Changing the loops of a nanobody against a bacterial four-helix bundle

The target was a bacterial four-helix bundle protein, possibly one domain of a longer chain. Its site lay across helices near the two ends of the sequence, a surface mixing glutamates and lysines with polar and hydrophobic side chains.

Target sequence: MNLEELEVYQLSMEFGENIWNIVAKWNYFEKDTVGKQLVKSADSIAANLSEGFGRYFYKENRQFCYYSRGSLFEARTWITKAHNRKLINENDFNKFIESLDYIGKKLNNYIKSIGKNQ

Starting nanobody (VHH): EVQLVESGGGLVQAGGSLRLSCAASGRTDSIVLVGWFRQAPGKERTFVARINWSFGSTYYADSVKGRFTISRDNAKNTVYLQMNSLKPEDTAIYYCAAASKDSDGEGYDYWGQGTQVTVSS

Here is the predicted structure of the unmutated complex.
């Protein structure tokens, strides 16, 4: 199975692109503060998945999946702060939170699958 | 909780086009992904394409990339599969499927009954 065929990776990459598109519209101060942190944490979800996928040992892959899960929760925090600061509207906020919740479920299922022939 | 109904299948000559529709009803606010799968006679069901319900981003199987386009009409809760440059090997029953945010994340939870596509040479 190729990395690009992994659905949790696909969804994480799509999430990162949608965050980028929103942050790209913000002014300099907003980009340089909240934007930097949100983009970094959002992109780290997929980046950590890909790094773990490249590891020979299952234990290492799982560890990077845990880092990915940590980045998912950090992104949730920055999305919430952006929403509280009126940088994203209620509709977009709800879409991003729902996406993170679903990615979280896929990530947990992927973690459980590591090291099993299924 | 989510019902899916496919339509638009039929008989078409090689090189032709068809547009399949998947009408979603019920708890459509719970949908995260909608995908198209197909099953040729005597074969296992295979992935064709899927669309992210909220963001509109798409993913395609290599065998259909560049020929098929999946899209969504937000106003009608309907997903389309535009199939161009059809080949005899595209002959199959095409199924629409949906993954729900309320599921355990293990694939697609709801399936339509399927629509037959037959491509003659």
């Amino acid at each position: 199975m190729n990395l690009e065929e992994l659905e949790v990776y696909q969804l994480s990459m799509e999430f990162g692109e949608n965050i980028w598109n929103i942050v790209a519209k913000w002014n300099y101060f907003e980009k340089d503060t909240v934007g930097k942190q949100l983009v970094k944490s959002a992109d780290s979800i997929a980046a950590n998945l890909s790094e773990g996928f490249g590891r020979y040992f299952y234990k290492e892959n799982r560890q990077f999946c845990y880092y990915s899960r940590g980045s998912l929760f950090e992104a949730r925090t920055w999305i919430t702060k952006a929403h509280n600061r009126k940088l994203i509207n209620e509709n977009d906020f709800n879409k991003f939170i729902e996406s993170l919740d679903y990615i979280g479920k896929k990530l947990n299922n992927y973690i459980k699958s590591i090291g099993k022939n299924q | 909780e989510v019902q899916l109904v496919e339509s638009g299948g039929g008989l078409v000559q090689a090189g032709g086009s068809l547009r399949l529709s998947c009408a979603a009803s019920g708890r459509t606010d719970s949908i995260v992904l909608v995908g198209w799968f197909r099953q040729a006679p005597g074969k296992e069901r295979t992935f064709v394409a899927r669309i992210n319900w909220s963001f509109g981003s798409t993913y395609y199987a290599d065998s259909v990339k560049g020929r098929f386009t999946i899209s969504r009409d937000n106003a009608k809760n309907t997903v389309y599969l535009q199939m161009n440059s059809l080949k005899p090997e595209d002959t199959a029953i095409y199924y629409c499927a949906a993954a729900s945010k309320d599921s355990d994340g293990e694939g697609y939870d709801y399936w339509g009954q399927g629509t037959q596509v037959t491509v003659s040479s």

All structures and shifts in binding here came from computation, with nothing measured. Numbering runs sequentially along each chain rather than by an antibody scheme. A script chose the changes and applied them to the current lead, meaning the best design up to that point.

Step 1 changed the binder's S to R at position 57, S to Y at 103 and D to N at 104. In CDR2, S57 had hydrogen bonded to target E14, while in CDR3, S103 and D104 had made backbone hydrogen bonds to target K105 and N109. The substitutions were predicted to reduce affinity greatly. No reliable binding pose emerged, and the blame could not be divided.

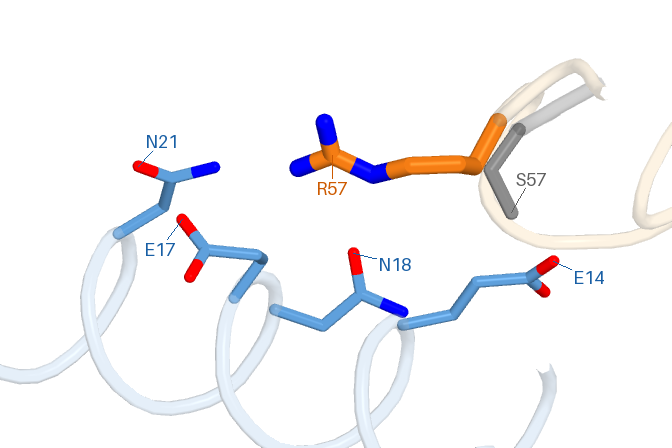
S to R at position 57, with the old side chain gray, the new one orange, and target E14, E17, N18 and N21 blue. Dashes in these pictures mark polar contacts in a single prediction; a bond that most other predictions lack is treated as absent in the text.

Step 2 changed F to G at position 55, G to A at 105 and G to E at 107. F55 had nestled among target N18, K95, F96 and S99, G105 had a backbone hydrogen bond to target K106, and G107 had grazed target Y102 and K106. Predicted binding was far looser than the current lead's. The variant could not be placed confidently. Losing the ring was one plausible cause among three.

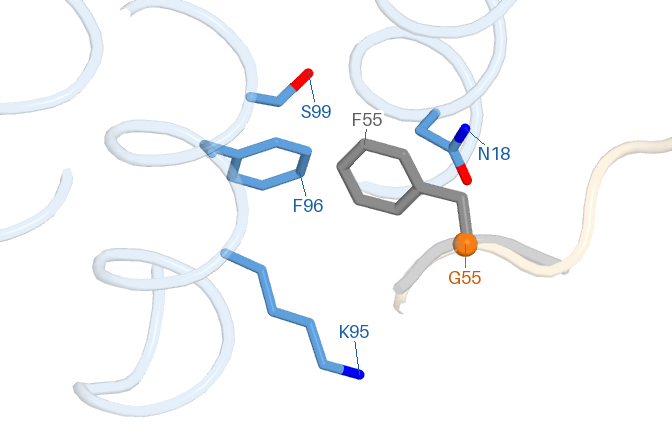
F to G at position 55, overlaid on the earlier pose, with target N18, K95, F96 and S99.

Step 3 changed E to L at position 106 in CDR3, where the glutamate had rested against target N109 and hydrogen bonded to it. The computed verdict was a large loss. There was no dependable pose, but a leucine side chain cannot hydrogen bond, which suggests that the polar pairing mattered.

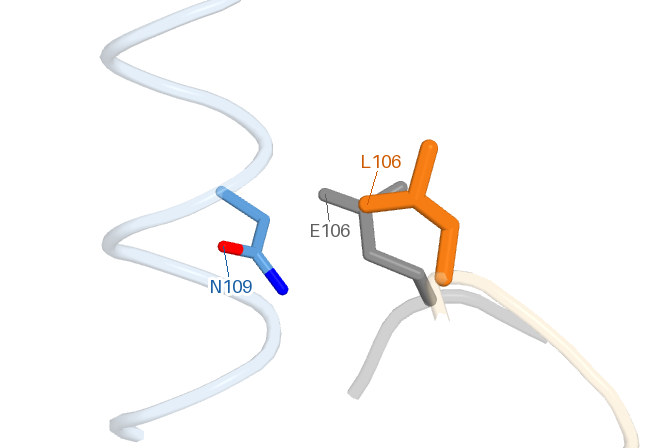
E to L at position 106, overlaid on the earlier pose, with target N109.

Step 4 changed L to V at position 33, K to G at 101 and Y to F at 108. K101 had made a salt bridge with target E98 and a backbone hydrogen bond to target K105. L33 had only brushed target E7, L11 and Y102, and Y108 only E7. Together the changes sharply decreased predicted affinity. The pose was uncertain, though the missing charge and a floppier CDR3 may have contributed.

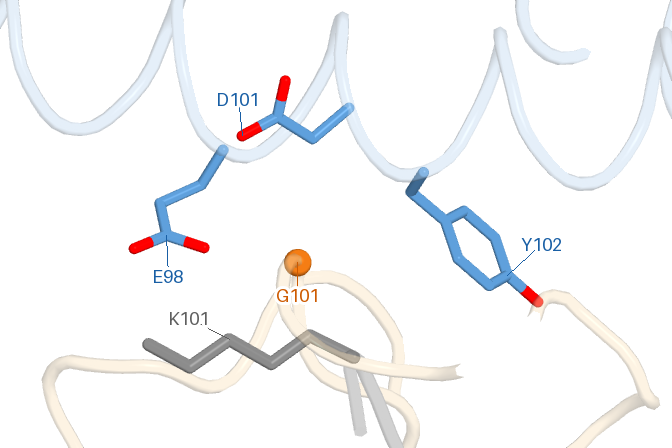
K to G at position 101, with target E98, D101 and Y102.

Step 5 changed D to W at position 104, which had a backbone hydrogen bond to target N109. Afterward, the binder was expected to bind much more loosely. The tryptophan found no lasting partner, and binder E106 stopped packing against N109. The bulky ring probably disturbed the loop, since even a backbone contact can depend on the side chain attached.

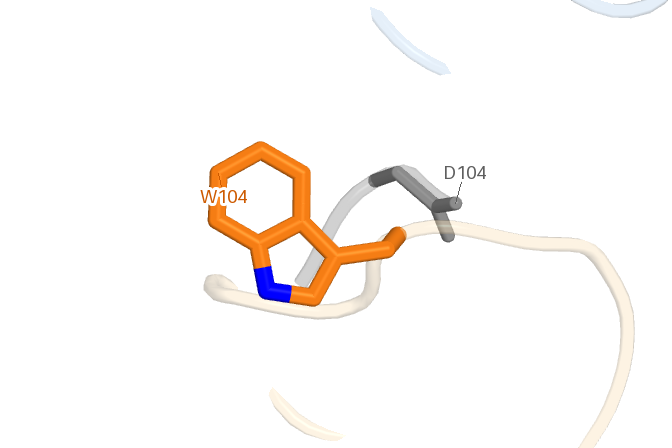
D to W at position 104, with no target residue near enough to draw.

Step 6 changed F to Y at position 55, the CDR2 ring lying against target N18, K95, F96 and S99. The prediction was a poorer binder than the current lead. Tyrosine kept the first three contacts and hydrogen bonded to the backbone of K95 and F96, but lost S99, while binder E106 lost its packing on target N109. Accommodating the hydroxyl may have cost more than the new bonds repaid.

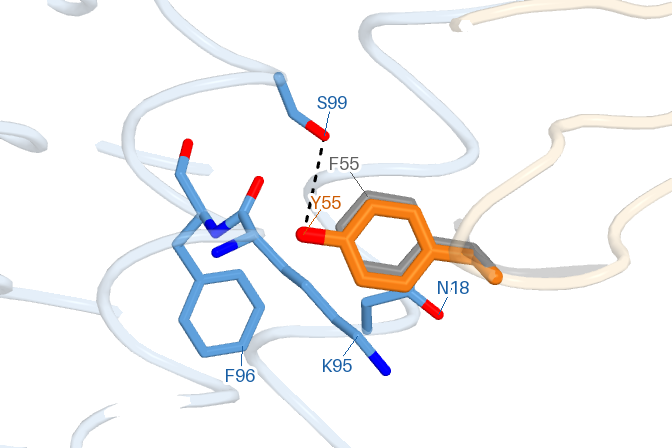
F to Y at position 55, with target N18, K95, F96 and S99.

Step 7 changed F to D at position 55, S to A at 100 and G to L at 105. F55 had occupied that same patch, S100 had skimmed target Y102, and G105 had its backbone bond to target K106. These substitutions greatly reduced modelled affinity. No trustworthy pose remained. A carboxylate in the ring's place or extra bulk in CDR3 could have been responsible.

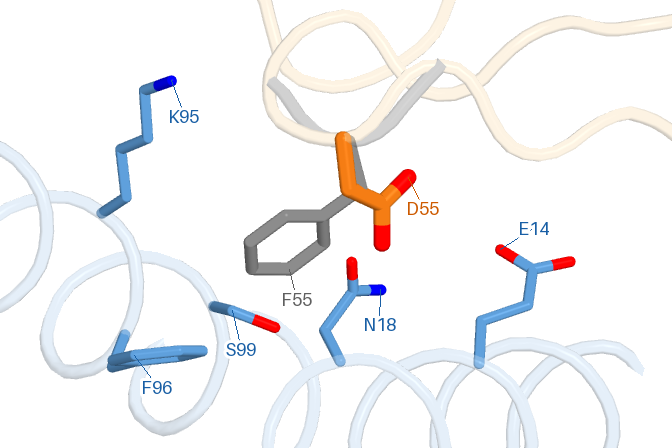
F to D at position 55, overlaid on the earlier pose, with target E14, N18, K95, F96 and S99.

Step 8 changed F to H at position 55, again replacing the ring held between target N18 and the helix carrying F96. Binding was predicted to be far looser than the current lead's. The model did not settle on a pose. Histidine is smaller and more polar than phenylalanine, so the patch seemed to need hydrophobic bulk as well as a ring.

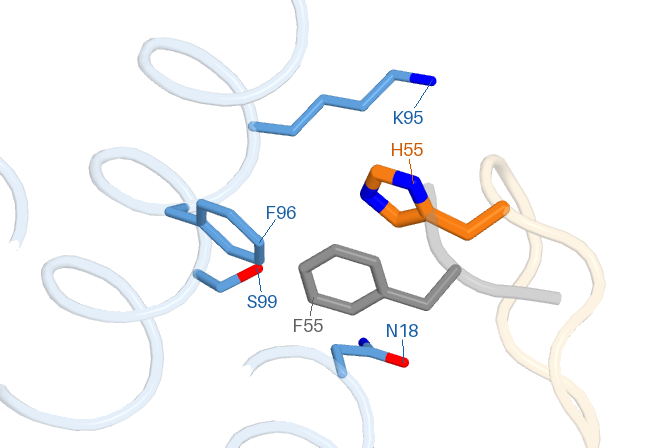
F to H at position 55, with target N18, K95, F96 and S99.

Step 9 changed G to N at position 105, which had the backbone hydrogen bond to target K106. The calculation returned a loss. Asparagine made no stable contact, and neighbouring binder D104 lost its backbone bond to target N109. Glycine can adopt backbone angles that strain most residues, and this loop may have relied on that.

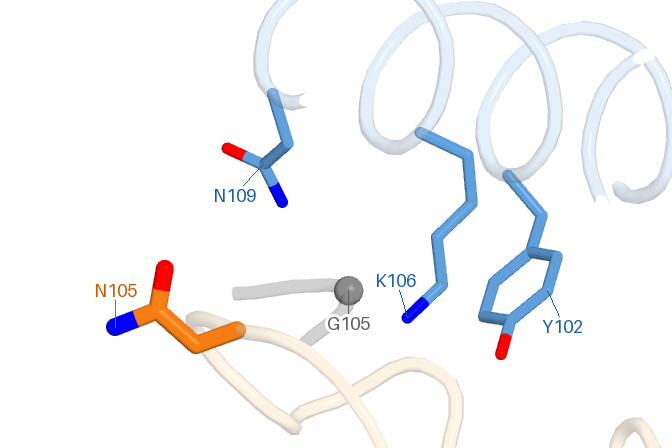
G to N at position 105, with target Y102, K106 and N109.

Step 10 changed D to S at position 29, V to I at 32 and S to D at 57. In CDR1, D29 had no consistent contact and V32 had leaned on target Y102. S57 had touched and hydrogen bonded to target E14. The changes increased predicted affinity, and all three were carried forward in the new lead.

S29 grazed target E98, I32 stayed on Y102, and binder L33 and A99 joined it there. D57 hydrogen bonded to target N18 while lying against the like-charged E14, and binder F55 lost contact with target S99. Fuller packing around Y102 and the new bond may have outweighed those costs, but no single change could be credited.

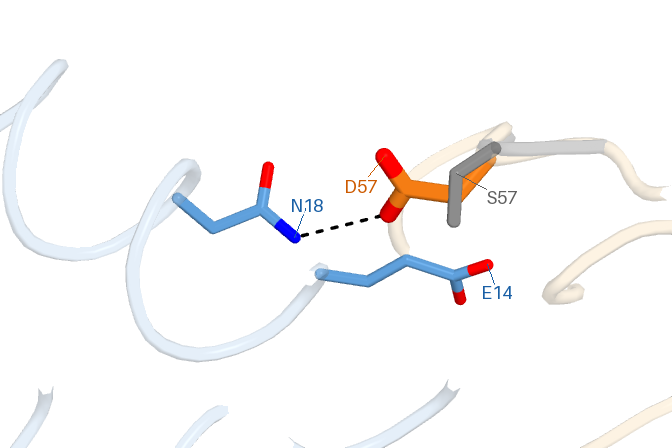
S to D at position 57, with target E14 and N18.

Step 11 changed S to L at position 54 in CDR2, where serine had rested on target K95. After this change, the binder was expected to bind more tightly, and it became the current lead. Leucine lay against target E98 and S99. Binder F55 regained S99, and binder N52 picked up a hydrogen bond to target E14, as in the starting design. The larger hydrophobic side chain probably filled space along the helix and steadied CDR2.

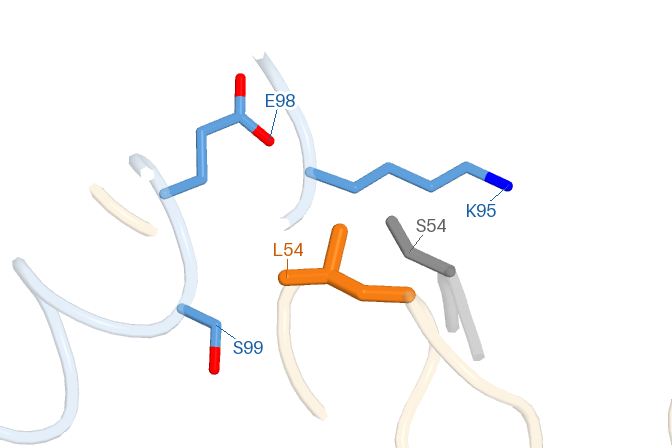
S to L at position 54, with target K95, E98 and S99.

Step 12 changed L to S at position 54, D to S at 57 and S to A at 100. L54 had covered target E98 and S99, D57 had contacted target E14 and N18, and S100 had brushed target Y102. This was modelled as a poorer binder than the current lead. S54 only grazed target K95, S57 bonded to E14 instead of N18, A100 remained marginal, and binder K101 gained packing on E98. The two returns to serine likely explained the loss.

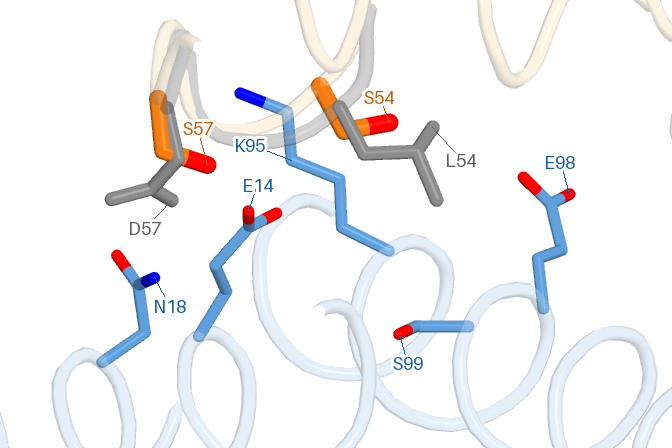
D to S at position 57 and L to S at 54, with target E14, N18, K95, E98 and S99.

Step 13 changed D to K at position 57, where aspartate had bonded to target N18 beside the negative charge of target E14. The substitution was predicted to reduce affinity greatly. Lysine touched E14 without forming a salt bridge, and the N18 bond disappeared. Binder R50 gained a salt bridge with target E7, but binder E106 lost its hydrogen bond to target N109. Despite its attractive charge, the long side chain may have shifted the binder.

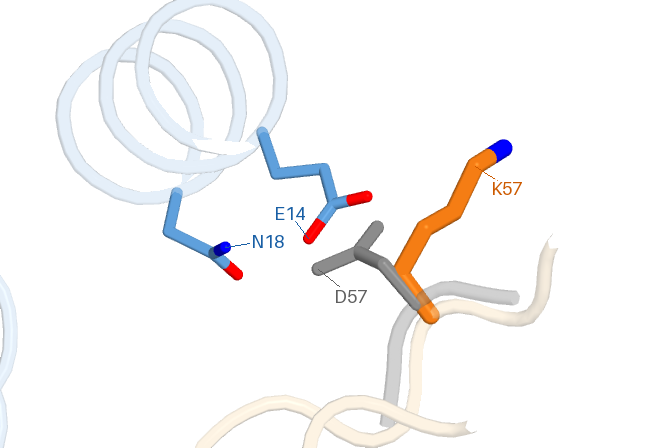
D to K at position 57, with target E14 and N18.

Step 14 changed N to Q at position 52, S to Y at 103 and G to F at 105. N52 had hydrogen bonded to target E14, and backbone bonds had linked S103 to target K105 and G105 to target K106 and N109. Computed binding was far looser than the current lead's.

Q52 kept the E14 bond and reached target L11, but both new rings only skimmed the target, and the backbone bonds at binder positions 103 to 105 vanished. Binder L54 traded target S99 for K95, and binder E106 gained a salt bridge with target K106. Disruption of CDR3 seemed the likeliest cause.

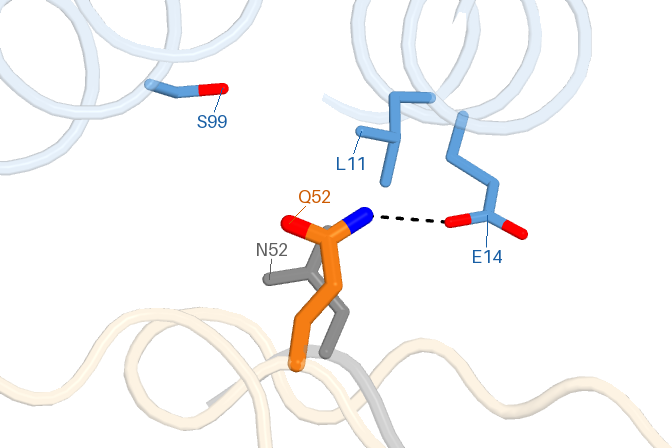
N to Q at position 52, with target L11, E14 and S99.

Step 15 changed I to Y at position 32, R to G at 50 and D to Y at 57. I32 had sat on target Y102, R50 had a hydrogen bond to target Q10 and a salt bridge with target E14, and D57 had contacted E14 and N18. The predicted verdict was a large loss. Without a credible pose, crowding by the tyrosines and removal of the arginine both remained possible causes.

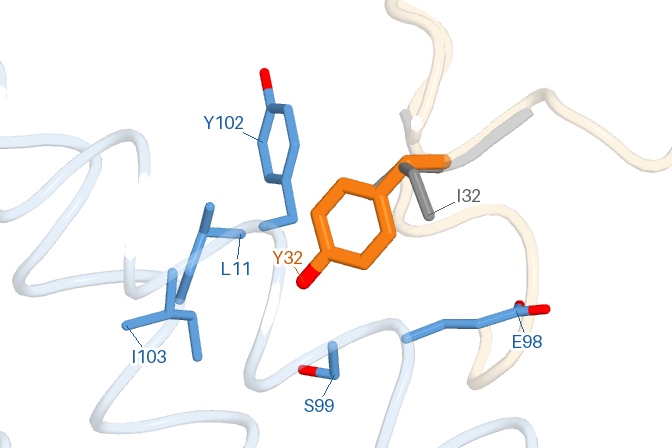
I to Y at position 32, overlaid on the earlier pose, with target L11, E98, S99, Y102 and I103.

Step 16 changed R to K at position 50, F to A at 55 and Y to H at 59. R50 had held target Q10 and E14, F55 had filled the patch by target F96, and Y59 had leaned on Q10. The changes steeply decreased computed affinity. No convincing pose was found. Lysine kept the charge but has less reach than arginine, and alanine probably left the patch empty.

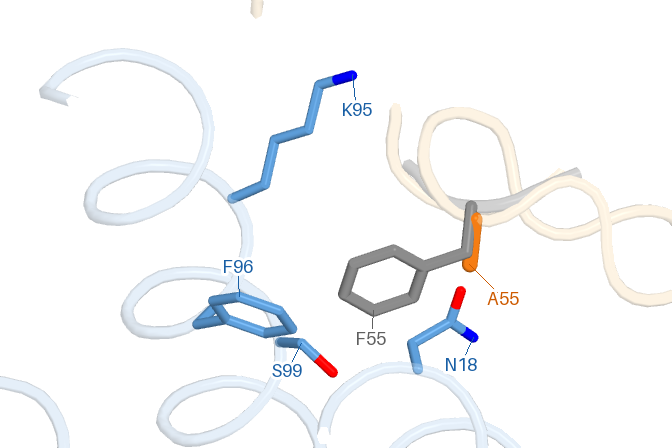
F to A at position 55, overlaid on the earlier pose, with target N18, K95, F96 and S99.

Step 17 changed R to V at position 50, the partner of target Q10 and E14. Afterward, the binder was expected to bind much more loosely. Its placement was unreliable, but this lone change pointed to the arginine's importance, probably because short, nonpolar valine offers neither a salt bridge nor a hydrogen bond.

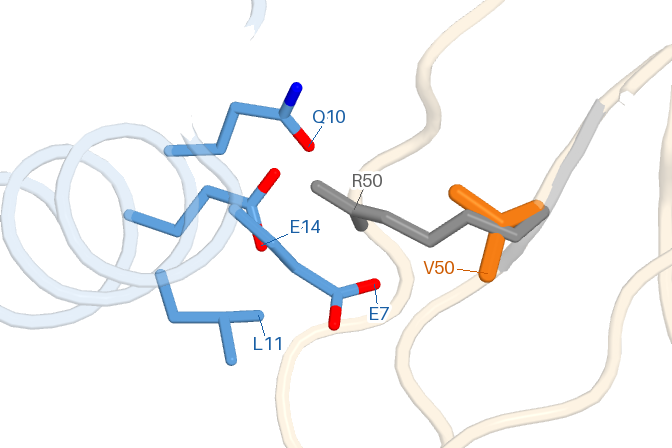
R to V at position 50, overlaid on the earlier pose, with target E7, Q10, L11 and E14.

Step 18 changed N to L at position 52, D to S at 57 and D to N at 104. These residues had hydrogen bonded to target E14, N18 and N109, respectively. The prediction was a far poorer binder than the current lead. L52 touched target L11 and E14 without a hydrogen bond, S57 bonded to E14, and N104 kept its backbone bond. Binder L54 and F55 both lost target S99, and binder E106 lost its bond to N109. A disturbed polar network in CDR2 may have unseated the loop.

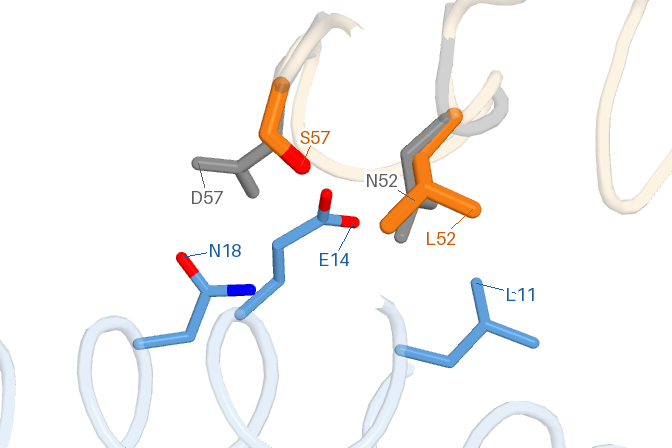
D to S at position 57 and N to L at 52, with target L11, E14 and N18.

The best design overall came from step 11 and was predicted to bind far better than the start. It carried D to S at position 29, V to I at 32, S to L at 54 and S to D at 57.

Final sequence: EVQLVESGGGLVQAGGSLRLSCAASGRTSSIILVGWFRQAPGKERTFVARINWLFGDTYYADSVKGRFTISRDNAKNTVYLQMNSLKPEDTAIYYCAAASKDSDGEGYDYWGQGTQVTVSS

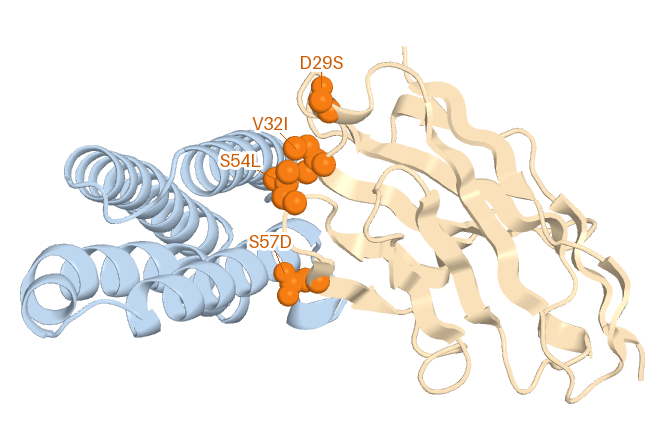
The whole final complex, with the target pale blue, the binder pale orange, and side chains that differ from the start as orange spheres.

For this target, the predictions favored a CDR2 that combined hydrophobic packing with polar anchors. That meant leucine at 54 against target E98 and S99, phenylalanine at 55 in the neighbouring patch, and arginine at 50 for target Q10 and E14. They also leaned toward a hydrogen-bonding side chain at 52, a short polar one at 57, and aliphatic residues at 32 and 33 around target Y102, although that evidence came mostly from grouped changes.

In CDR3, the favored design kept lysine at 101 for target E98, glutamate at 106 for target N109, and compact residues at 103 to 105, especially glycine at 105, for backbone hydrogen bonds. The predictions argued against adding bulk to that stretch, making the ring at 55 more polar, putting hydrophobic residues at 50 or 106, or placing a long positive side chain at 57 just because target E14 lay nearby.